Student: The target is a YdhG-like domain-containing protein from the Terrabacteria group.

Target sequence: MATNSTADETTDGFTDDERAAMKERAKEVRGKKAKVDPLQDLLEKIAALPDDDRLLAERVHAIVTEVAPALSPKTWYGMPAWAKDGKVVVFVQPASKFKARYATLGFNDDATLDDGDIWATSFAVTQVTPAVEQQIRELVARAAD

Starting minibinder sequence: SAEEDRRIFRRFLPNDGRMYRRLMQKAENAPGVSDEQRARFVAEALELILIIVDAYREAEARQ

Folding the sequences together gives this model.
Amino acid sequence: MATNSTADETTDGFTDDERAAMKERAKEVRGKKAKVDPLQDLLEKIAALPDDDRLLAERVHAIVTEVAPALSPKTWYGMPAWAKDGKVVVFVQPASKFKARYATLGFNDDATLDDGDIWATSFAVTQVTPAVEQQIRELVARAAD
Amino acid sequence: SAEEDRRIFRRFLPNDGRMYRRLMQKAENAPGVSDEQRARFVAEALELILIIVDAYREAEARQ
């Protein structure tokens, strides 16, 4: 009988989106965008996002510039990201890219969010309000420290 | 070389190690598949990761 994987059976267990993300990551690693300023590239990627995802990414970019200016703009698997010494610290996973019901503000291993033996590294964002922006500002400042 | 591999590994793990683990876990833990199918999925996961590892090798060689 049908299985949970029937909807995306065009590959041998991996989806087209997963394969495309790997190829995009390879391009990022190889520096195929060497002719394009990383900041310009990030801004173009953000501008291409649909309204709600674009608003979040724009606000996160502004916040990073304000409270964590040492982080460098880049893309990571094709998503907006900000890095320290070439390692992504914080990224925005648009809801539209993976058909999720919320966007994700995510933090990688180099983000200094350690707090005891358990702490959050990924946050769902459905609306960018002033209160949400303040929470993001605090997280980004801590993550980039 | 071993030195080059260490530099590549140092860059790969922080940026891409979580994705590597995710792909391998998806392949190794795929439900309802035969041992032969599982081996094929594992091989495919490694092929996808090698695309990225090869990109690191190329980038390192230019430095």
């Amino acid at each position: 009988m049908a299985t949970n994987s029937t909807a995306d059976e065009t590959t041998d267990g991996f989806t087209d989106d997963e394969r495309a993300a790997m190829k995009e990551r390879a391009k990022e690693v190889r520096g195929k965008k060497a002719k394009v300023d990383p900041l310009q590239d990030l801004l173009e990627k953000i501008a291409a996002l649909p309204d709600d995802d674009r608003l979040l990414a724009e606000r996160v970019h502004a916040i990073v510039t304000e409270v964590a200016p040492a982080l460098s703009p880049k893309t990571w698997y094709g998503m907006p990201a900000w890095a320290k010494d070439g390692k992504v610290v914080v990224f925005v996973q648009p809801a539209s890219k993976f058909k999720a019901r919320y966007a994700t503000l995510g933090f990688n291993d180099d983000a200094t969010l350690d707090d005891g033996d358990i702490w959050a590294t990924s946050f769902a964002v459905t609306q960018v309000t002033p209160a949400v922006e303040q929470q993001i500002r605090e997280l980004v400042a801590r993550a980039a420290d | 070389s071993a030195e080059e591999d260490r530099r590549i590994f140092r860059r790969f793990l922080p940026n891409d190690g979580r994705m590597y683990r995710r792909l391998m876990q998806k392949a190794e833990n795929a439900p309802g598949v035969s041992d032969e199918q599982r081996a094929r999925f594992v091989a495919e996961a490694l092929e996808l990761i090698l695309i990225i590892v090869d990109a690191y090798r190329e980038a390192e060689a230019r430095q």

Tutor: All the structures and outcomes here are computed predictions, not laboratory measurements.

Student: What happens in the first round, with binder Ala55 to Leu in helix 2?

Tutor: It is predicted to be severely damaging. Ala55 nestles against target Ala26, Val29 and Arg30, and with leucine the binder cannot be placed reliably. That spot probably has room for only a small side chain. The starting design remains the incumbent, the best so far, on which each round builds.

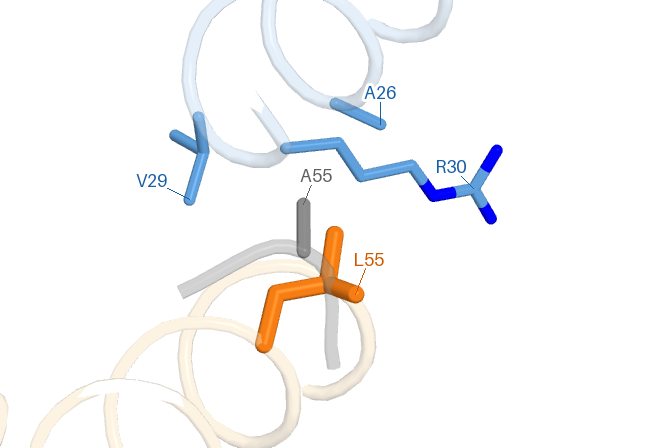
Binder Ala55 to Leu, with the old side chain gray, the new one orange, and target Ala26, Val29 and Arg30 blue. Dashes in these pictures mark polar contacts in a single prediction; some don't hold up in repeat predictions, and the text doesn't count them.

Student: And Glu44 to Gly with Ala55 to Met, both in helix 2?

Tutor: Predicted affinity decreases sharply, again with no dependable pose. Glu44 lay against target Asp12 and Phe14. Glycine removes that side chain and tends to loosen helices, while methionine may crowd position 55. Either could be responsible.

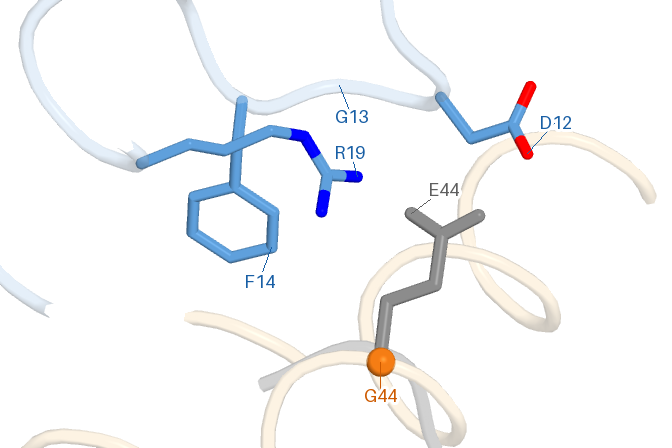
Binder Glu44 to Gly, overlaid on the earlier pose, with target Asp12, Phe14 and Arg19.

Student: What about Lys26 to Gly in helix 1?

Tutor: That is predicted to destabilize the complex greatly. Lys26 makes a salt bridge to target Glu18, rests on Phe14 and hydrogen-bonds to the Gly13 backbone. Glycine offers neither the charge nor the reach, which may be why no credible pose emerges.

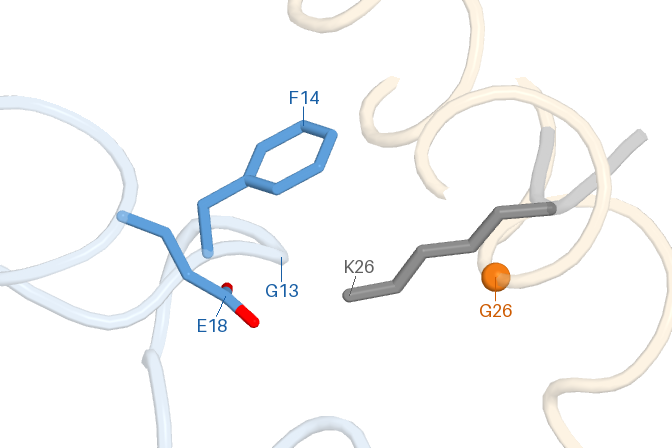
Binder Lys26 to Gly, with target Gly13, Phe14 and Glu18.

Student: How does Ala59 to Glu fare, late in helix 2?

Tutor: It is predicted to be advantageous, and this variant becomes the incumbent. Both side chains only graze target Val29. Binder Ile52 gains packing against target Met22, but the local contacts don't explain the improvement.

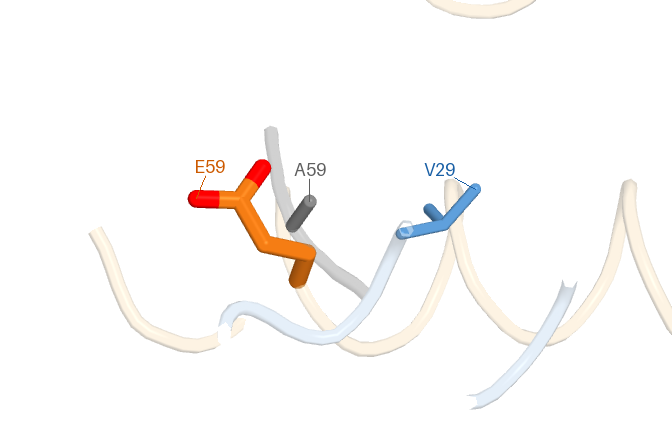
Binder Ala59 to Glu, with target Val29.

Student: And Asn15 to Val with Met19 to Val, in helix 1?

Tutor: The pair is predicted to be tolerated, with no real gain, so the incumbent stays. Position 15 gives up hydrogen bonds to target Trp76 and Val88. Val19 loses target Met1 but still meets Met22 and Tyr77, so a smaller hydrophobic residue seems sufficient there.

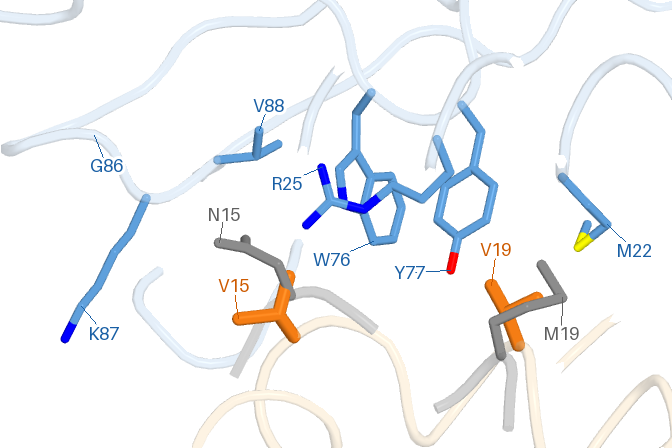
Binder Asn15 to Val and Met19 to Val, with target Met22, Trp76, Tyr77 and Val88.

Student: What about Ala30 to Leu in the loop, plus Glu59 to Arg?

Tutor: Predicted affinity is about unchanged, and neither is kept. Ala30 had no lasting contact, and leucine merely brushes target Gly13. Arg59 leans on target Val29 and hydrogen-bonds to its backbone, so extra contacts need not improve a design.

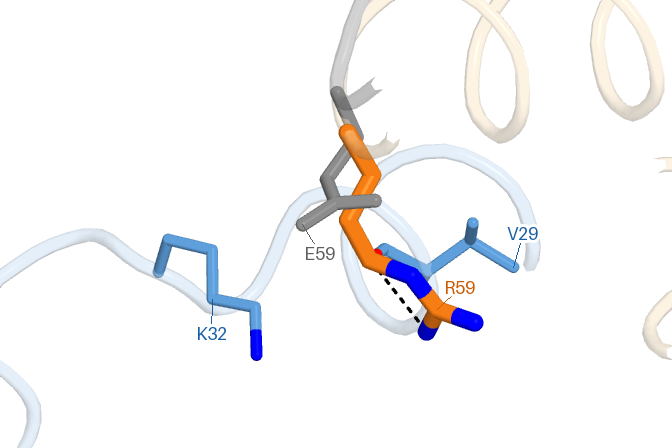
Binder Glu59 to Arg, with target Val29 and Lys32.

Student: What does Asp16 to Tyr do in helix 1?

Tutor: It is predicted to be very harmful. Asp16 forms a salt bridge with target Arg25 and a hydrogen bond with Tyr77. Tyrosine leaves the binder's placement uncertain, plausibly because a bulky neutral ring cannot replace that charge pairing.

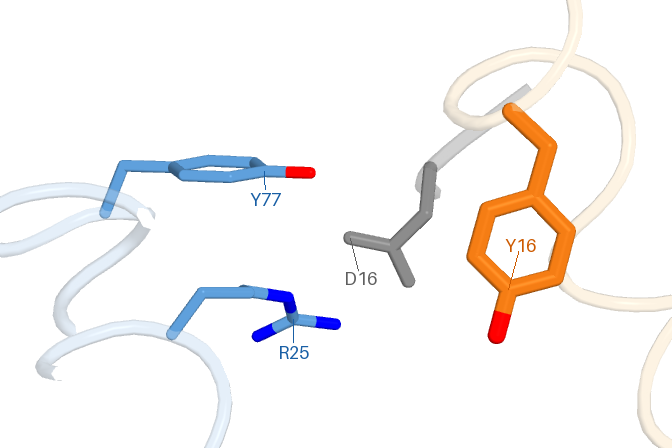
Binder Asp16 to Tyr, overlaid on the earlier pose, with target Arg25 and Tyr77.

Student: And Arg22 to Tyr, in the same helix?

Tutor: Predicted affinity increases, and Tyr22 joins Glu59 in the incumbent. Arginine hardly reached target Met1 and Ala2, whereas tyrosine hydrogen-bonds to target Glu18. That bond may outweigh the packing that binder Leu23 and Ile52 lose against target Met22.

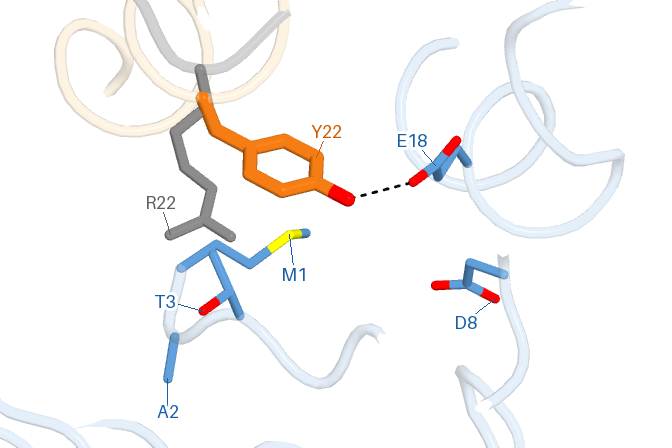
Binder Arg22 to Tyr, with target Met1, Ala2 and Glu18.

Student: How about Met19 to Trp and Leu48 to Ile, one in each helix?

Tutor: Together they are predicted to be highly damaging. Trp19 keeps target Met22 and Tyr77 and adds Ala21, Trp76 and Phe98. Ile48 keeps target Phe14 and Met22 but loses Arg19. The large ring or the altered branching may fit poorly, and this round cannot separate them.

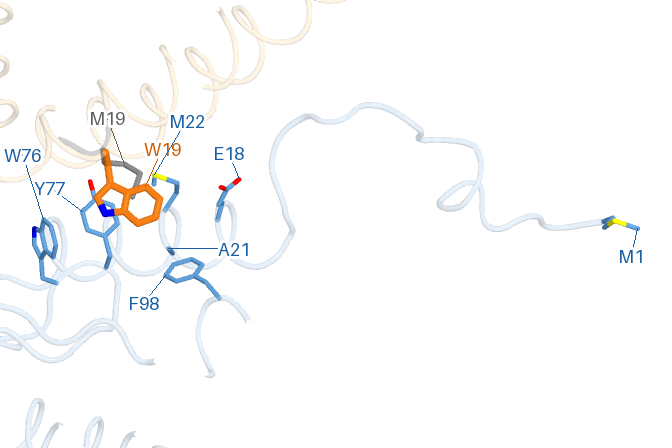
Binder Met19 to Trp, with target Ala21, Met22, Trp76, Tyr77 and Phe98.

Student: What comes of Leu23 to Phe in helix 1?

Tutor: It is predicted to be harmless but no better, so it is not carried forward. Leucine touches target Phe14, and the ring also reaches Glu18 and Met22. Binder Pro14 and Asn15 meanwhile lose contacts around target Lys87, perhaps offsetting the added packing.

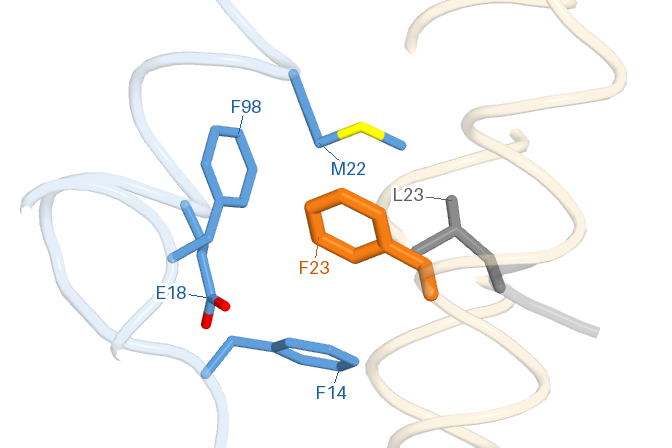
Binder Leu23 to Phe, with target Phe14, Glu18 and Met22.

Student: And Asp16 to Gln?

Tutor: Predicted affinity decreases steeply. Glutamine still hydrogen-bonds to target Tyr77 and lies against Trp76, but the salt bridge to Arg25 is gone. Taken with the tyrosine substitution here, this suggests that the negative charge is what matters.

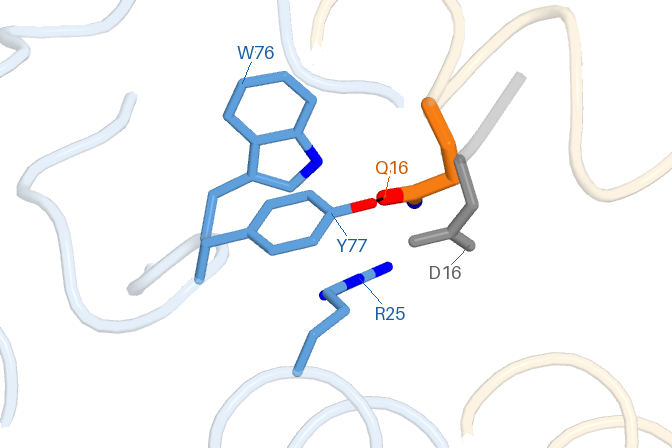
Binder Asp16 to Gln, with target Arg25, Trp76 and Tyr77.

Student: What about Leu48 to Val by itself?

Tutor: This is predicted to destabilize the complex markedly. Leucine spans target Phe14, Arg19 and Met22, while valine reaches only Met22, and the binder shifts. Valine and isoleucine both branch close to the backbone, so leucine's shape may be needed to fill this patch.

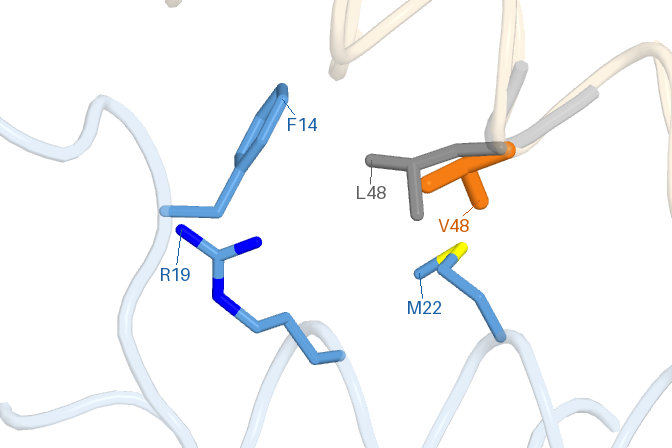
Binder Leu48 to Val, with target Phe14, Arg19 and Met22.

Student: How does Ala27 to Ile do, in helix 1?

Tutor: It is predicted to be harmful. Alanine skims target Phe14 and isoleucine presses against it, while binder Asn15 loses its hydrogen bonds to the backbone of target Gly86 and Val88. The bulk may alter how the helix sits, though the contacts leave the cause unclear.

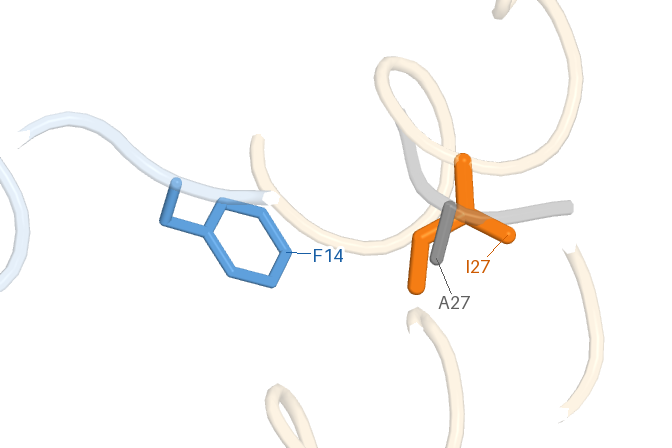
Binder Ala27 to Ile, with target Phe14.

Student: And Glu44 to Arg with Tyr56 to Phe, in helix 2?

Tutor: Predicted affinity decreases. Position 44 trades a salt bridge with target Arg19 for one with Asp12. Phe56 stays against target Val29 but, lacking the hydroxyl, loses the hydrogen bond to Arg25. Either substitution could account for the decline.

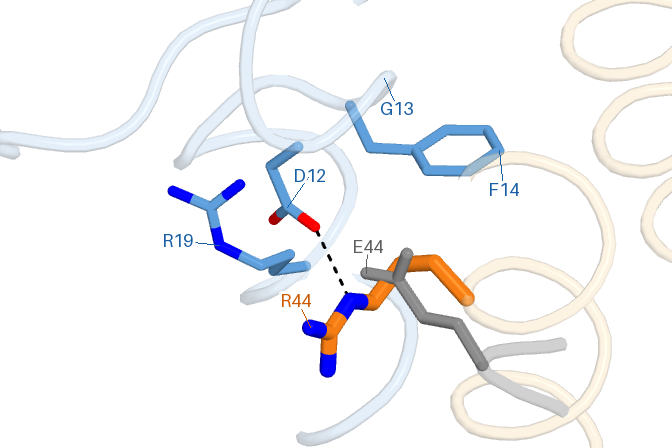
Binder Glu44 to Arg, with target Asp12, Phe14 and Arg19.

Student: What does Phe41 to Val do, earlier in that helix?

Tutor: It is predicted to be damaging. The ring lies along the target loop at Thr11, Asp12 and Gly13, whereas valine meets Gly13 and Phe14. A broad, flat side chain probably covers this loop better.

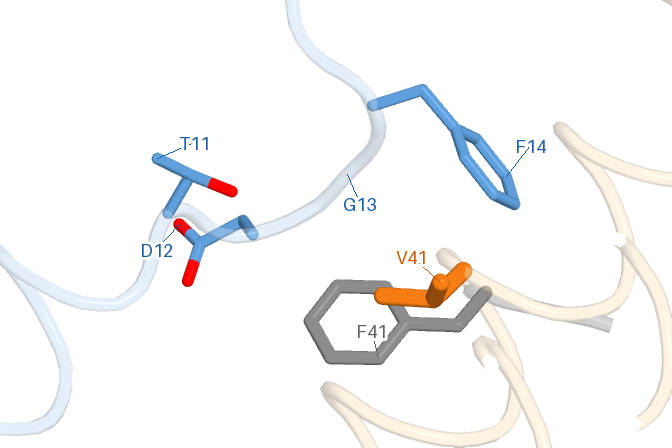
Binder Phe41 to Val, with target Thr11, Asp12, Gly13 and Phe14.

Student: And Asn15 to Leu?

Tutor: That is predicted to destabilize the complex. Leucine keeps the backbone hydrogen bond to target Trp76 but loses those to Gly86 and Val88. It also touches target Lys87, which binder Pro14 no longer does. Since valine was tolerated here in a pair, lost hydrogen bonds alone are an unlikely explanation.

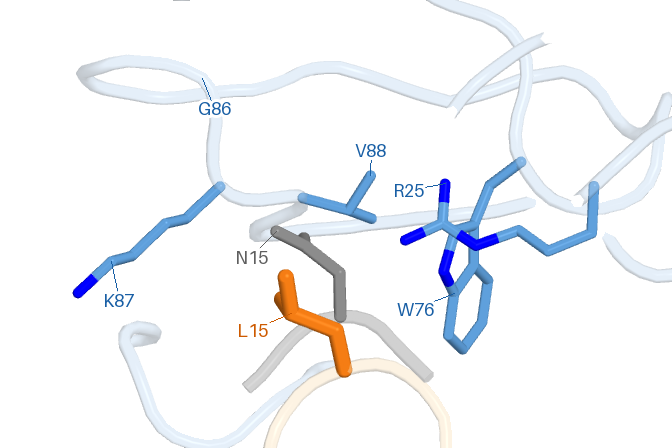
Binder Asn15 to Leu, with target Trp76, Gly86, Lys87 and Val88.

Student: What about Pro14 to Glu in helix 1, with Arg62 to Lys in helix 2?

Tutor: The pair is predicted to be helpful, and both enter the incumbent. Proline simply rested against target Lys87, while glutamate forms a salt bridge with it, and binder Arg18 gains packing on target Trp76 and Phe91. Lys62 loses arginine's hydrogen bond to the target Arg30 backbone. The new charge pair is a plausible cause, but it is not isolated here.

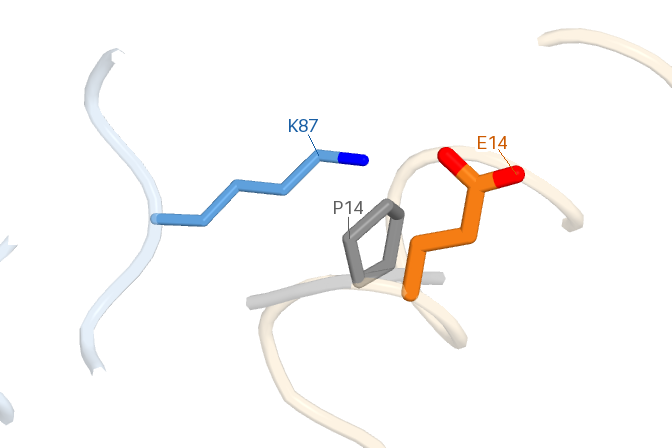
Binder Pro14 to Glu, with target Lys87.

Student: How does Glu58 to Arg fare, in helix 2?

Tutor: It is predicted to be strongly harmful. A salt bridge with target Arg30 gives way to two neighbouring positive charges, which presumably repel. Binder Arg18 also loses a hydrogen bond to target Asn108, and binder Leu48 its contact with target Arg19.

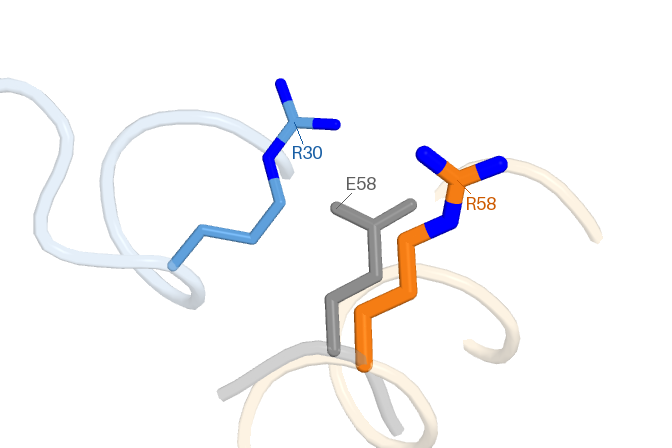
Binder Glu58 to Arg, with target Arg30.

Student: And binder Glu14 to Phe?

Tutor: Predicted affinity decreases. The ring lies against target Lys87 but cannot form the salt bridge, and binder Arg18 loses a hydrogen bond to target Thr121. This supports the idea that Lys87 is better met with an opposite charge than with packing alone.

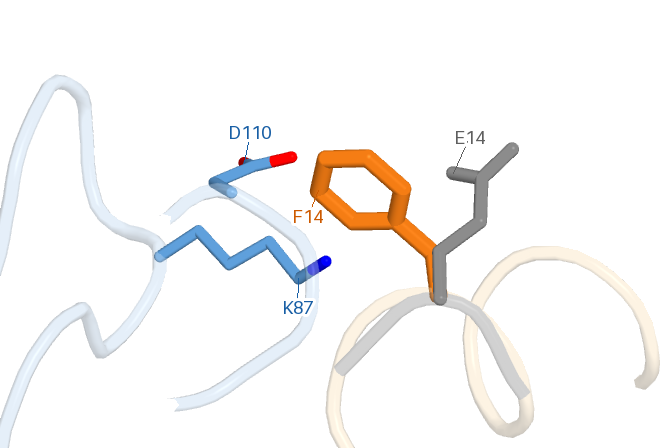
Binder Glu14 to Phe, with target Lys87 and Asp110.

Student: Which design is best overall?

Tutor: The incumbent carrying Pro14 to Glu, Arg22 to Tyr, Ala59 to Glu and Arg62 to Lys, which is predicted to bind far better than the start.

Its sequence is: SAEEDRRIFRRFLENDGRMYRYLMQKAENAPGVSDEQRARFVAEALELILIIVDAYREEEAKQ

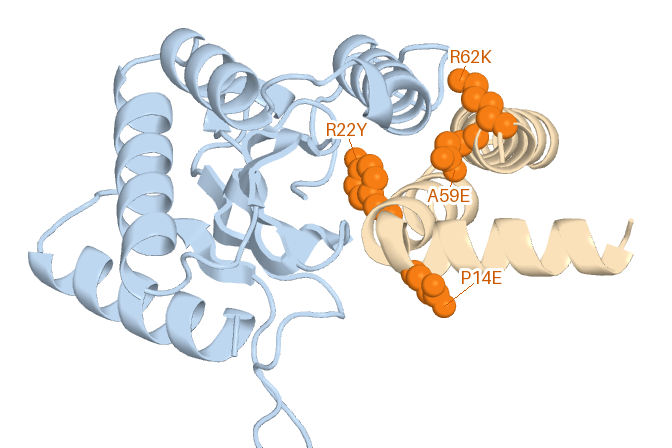
The whole final complex, with the target pale blue, the binder pale orange and the side chains that differ from the start as orange spheres.

Student: So what does this target want from a binder?

Tutor: The predictions favor a hydrophobic core surrounded by matched charges. Binder Met19, Leu23, Ala45, Leu48 and Ile52 cover target Phe14, Met22 and Tyr77, with leucine preferred at 48. An aromatic ring at binder position 41 suits the target loop, and positions 27 and 55 do best small.

Around that core, they favor acidic binder residues at 14, 16 and 58, facing target Lys87, Arg25 and Arg30, and binder Tyr22 and Lys26 facing target Glu18. The modelled interface also links binder Glu44 to target Arg19, binder Tyr56 to target Arg25, and binder Arg18 to target Asn108 and Thr121, though no round tests these singly.

On the binder, the predictions argue against bulk at 55, removing the charge at 16, reversing it at 58, and shortening 26 or 48. Added contacts alone are a poor guide, so preserve fit and charge pairing first.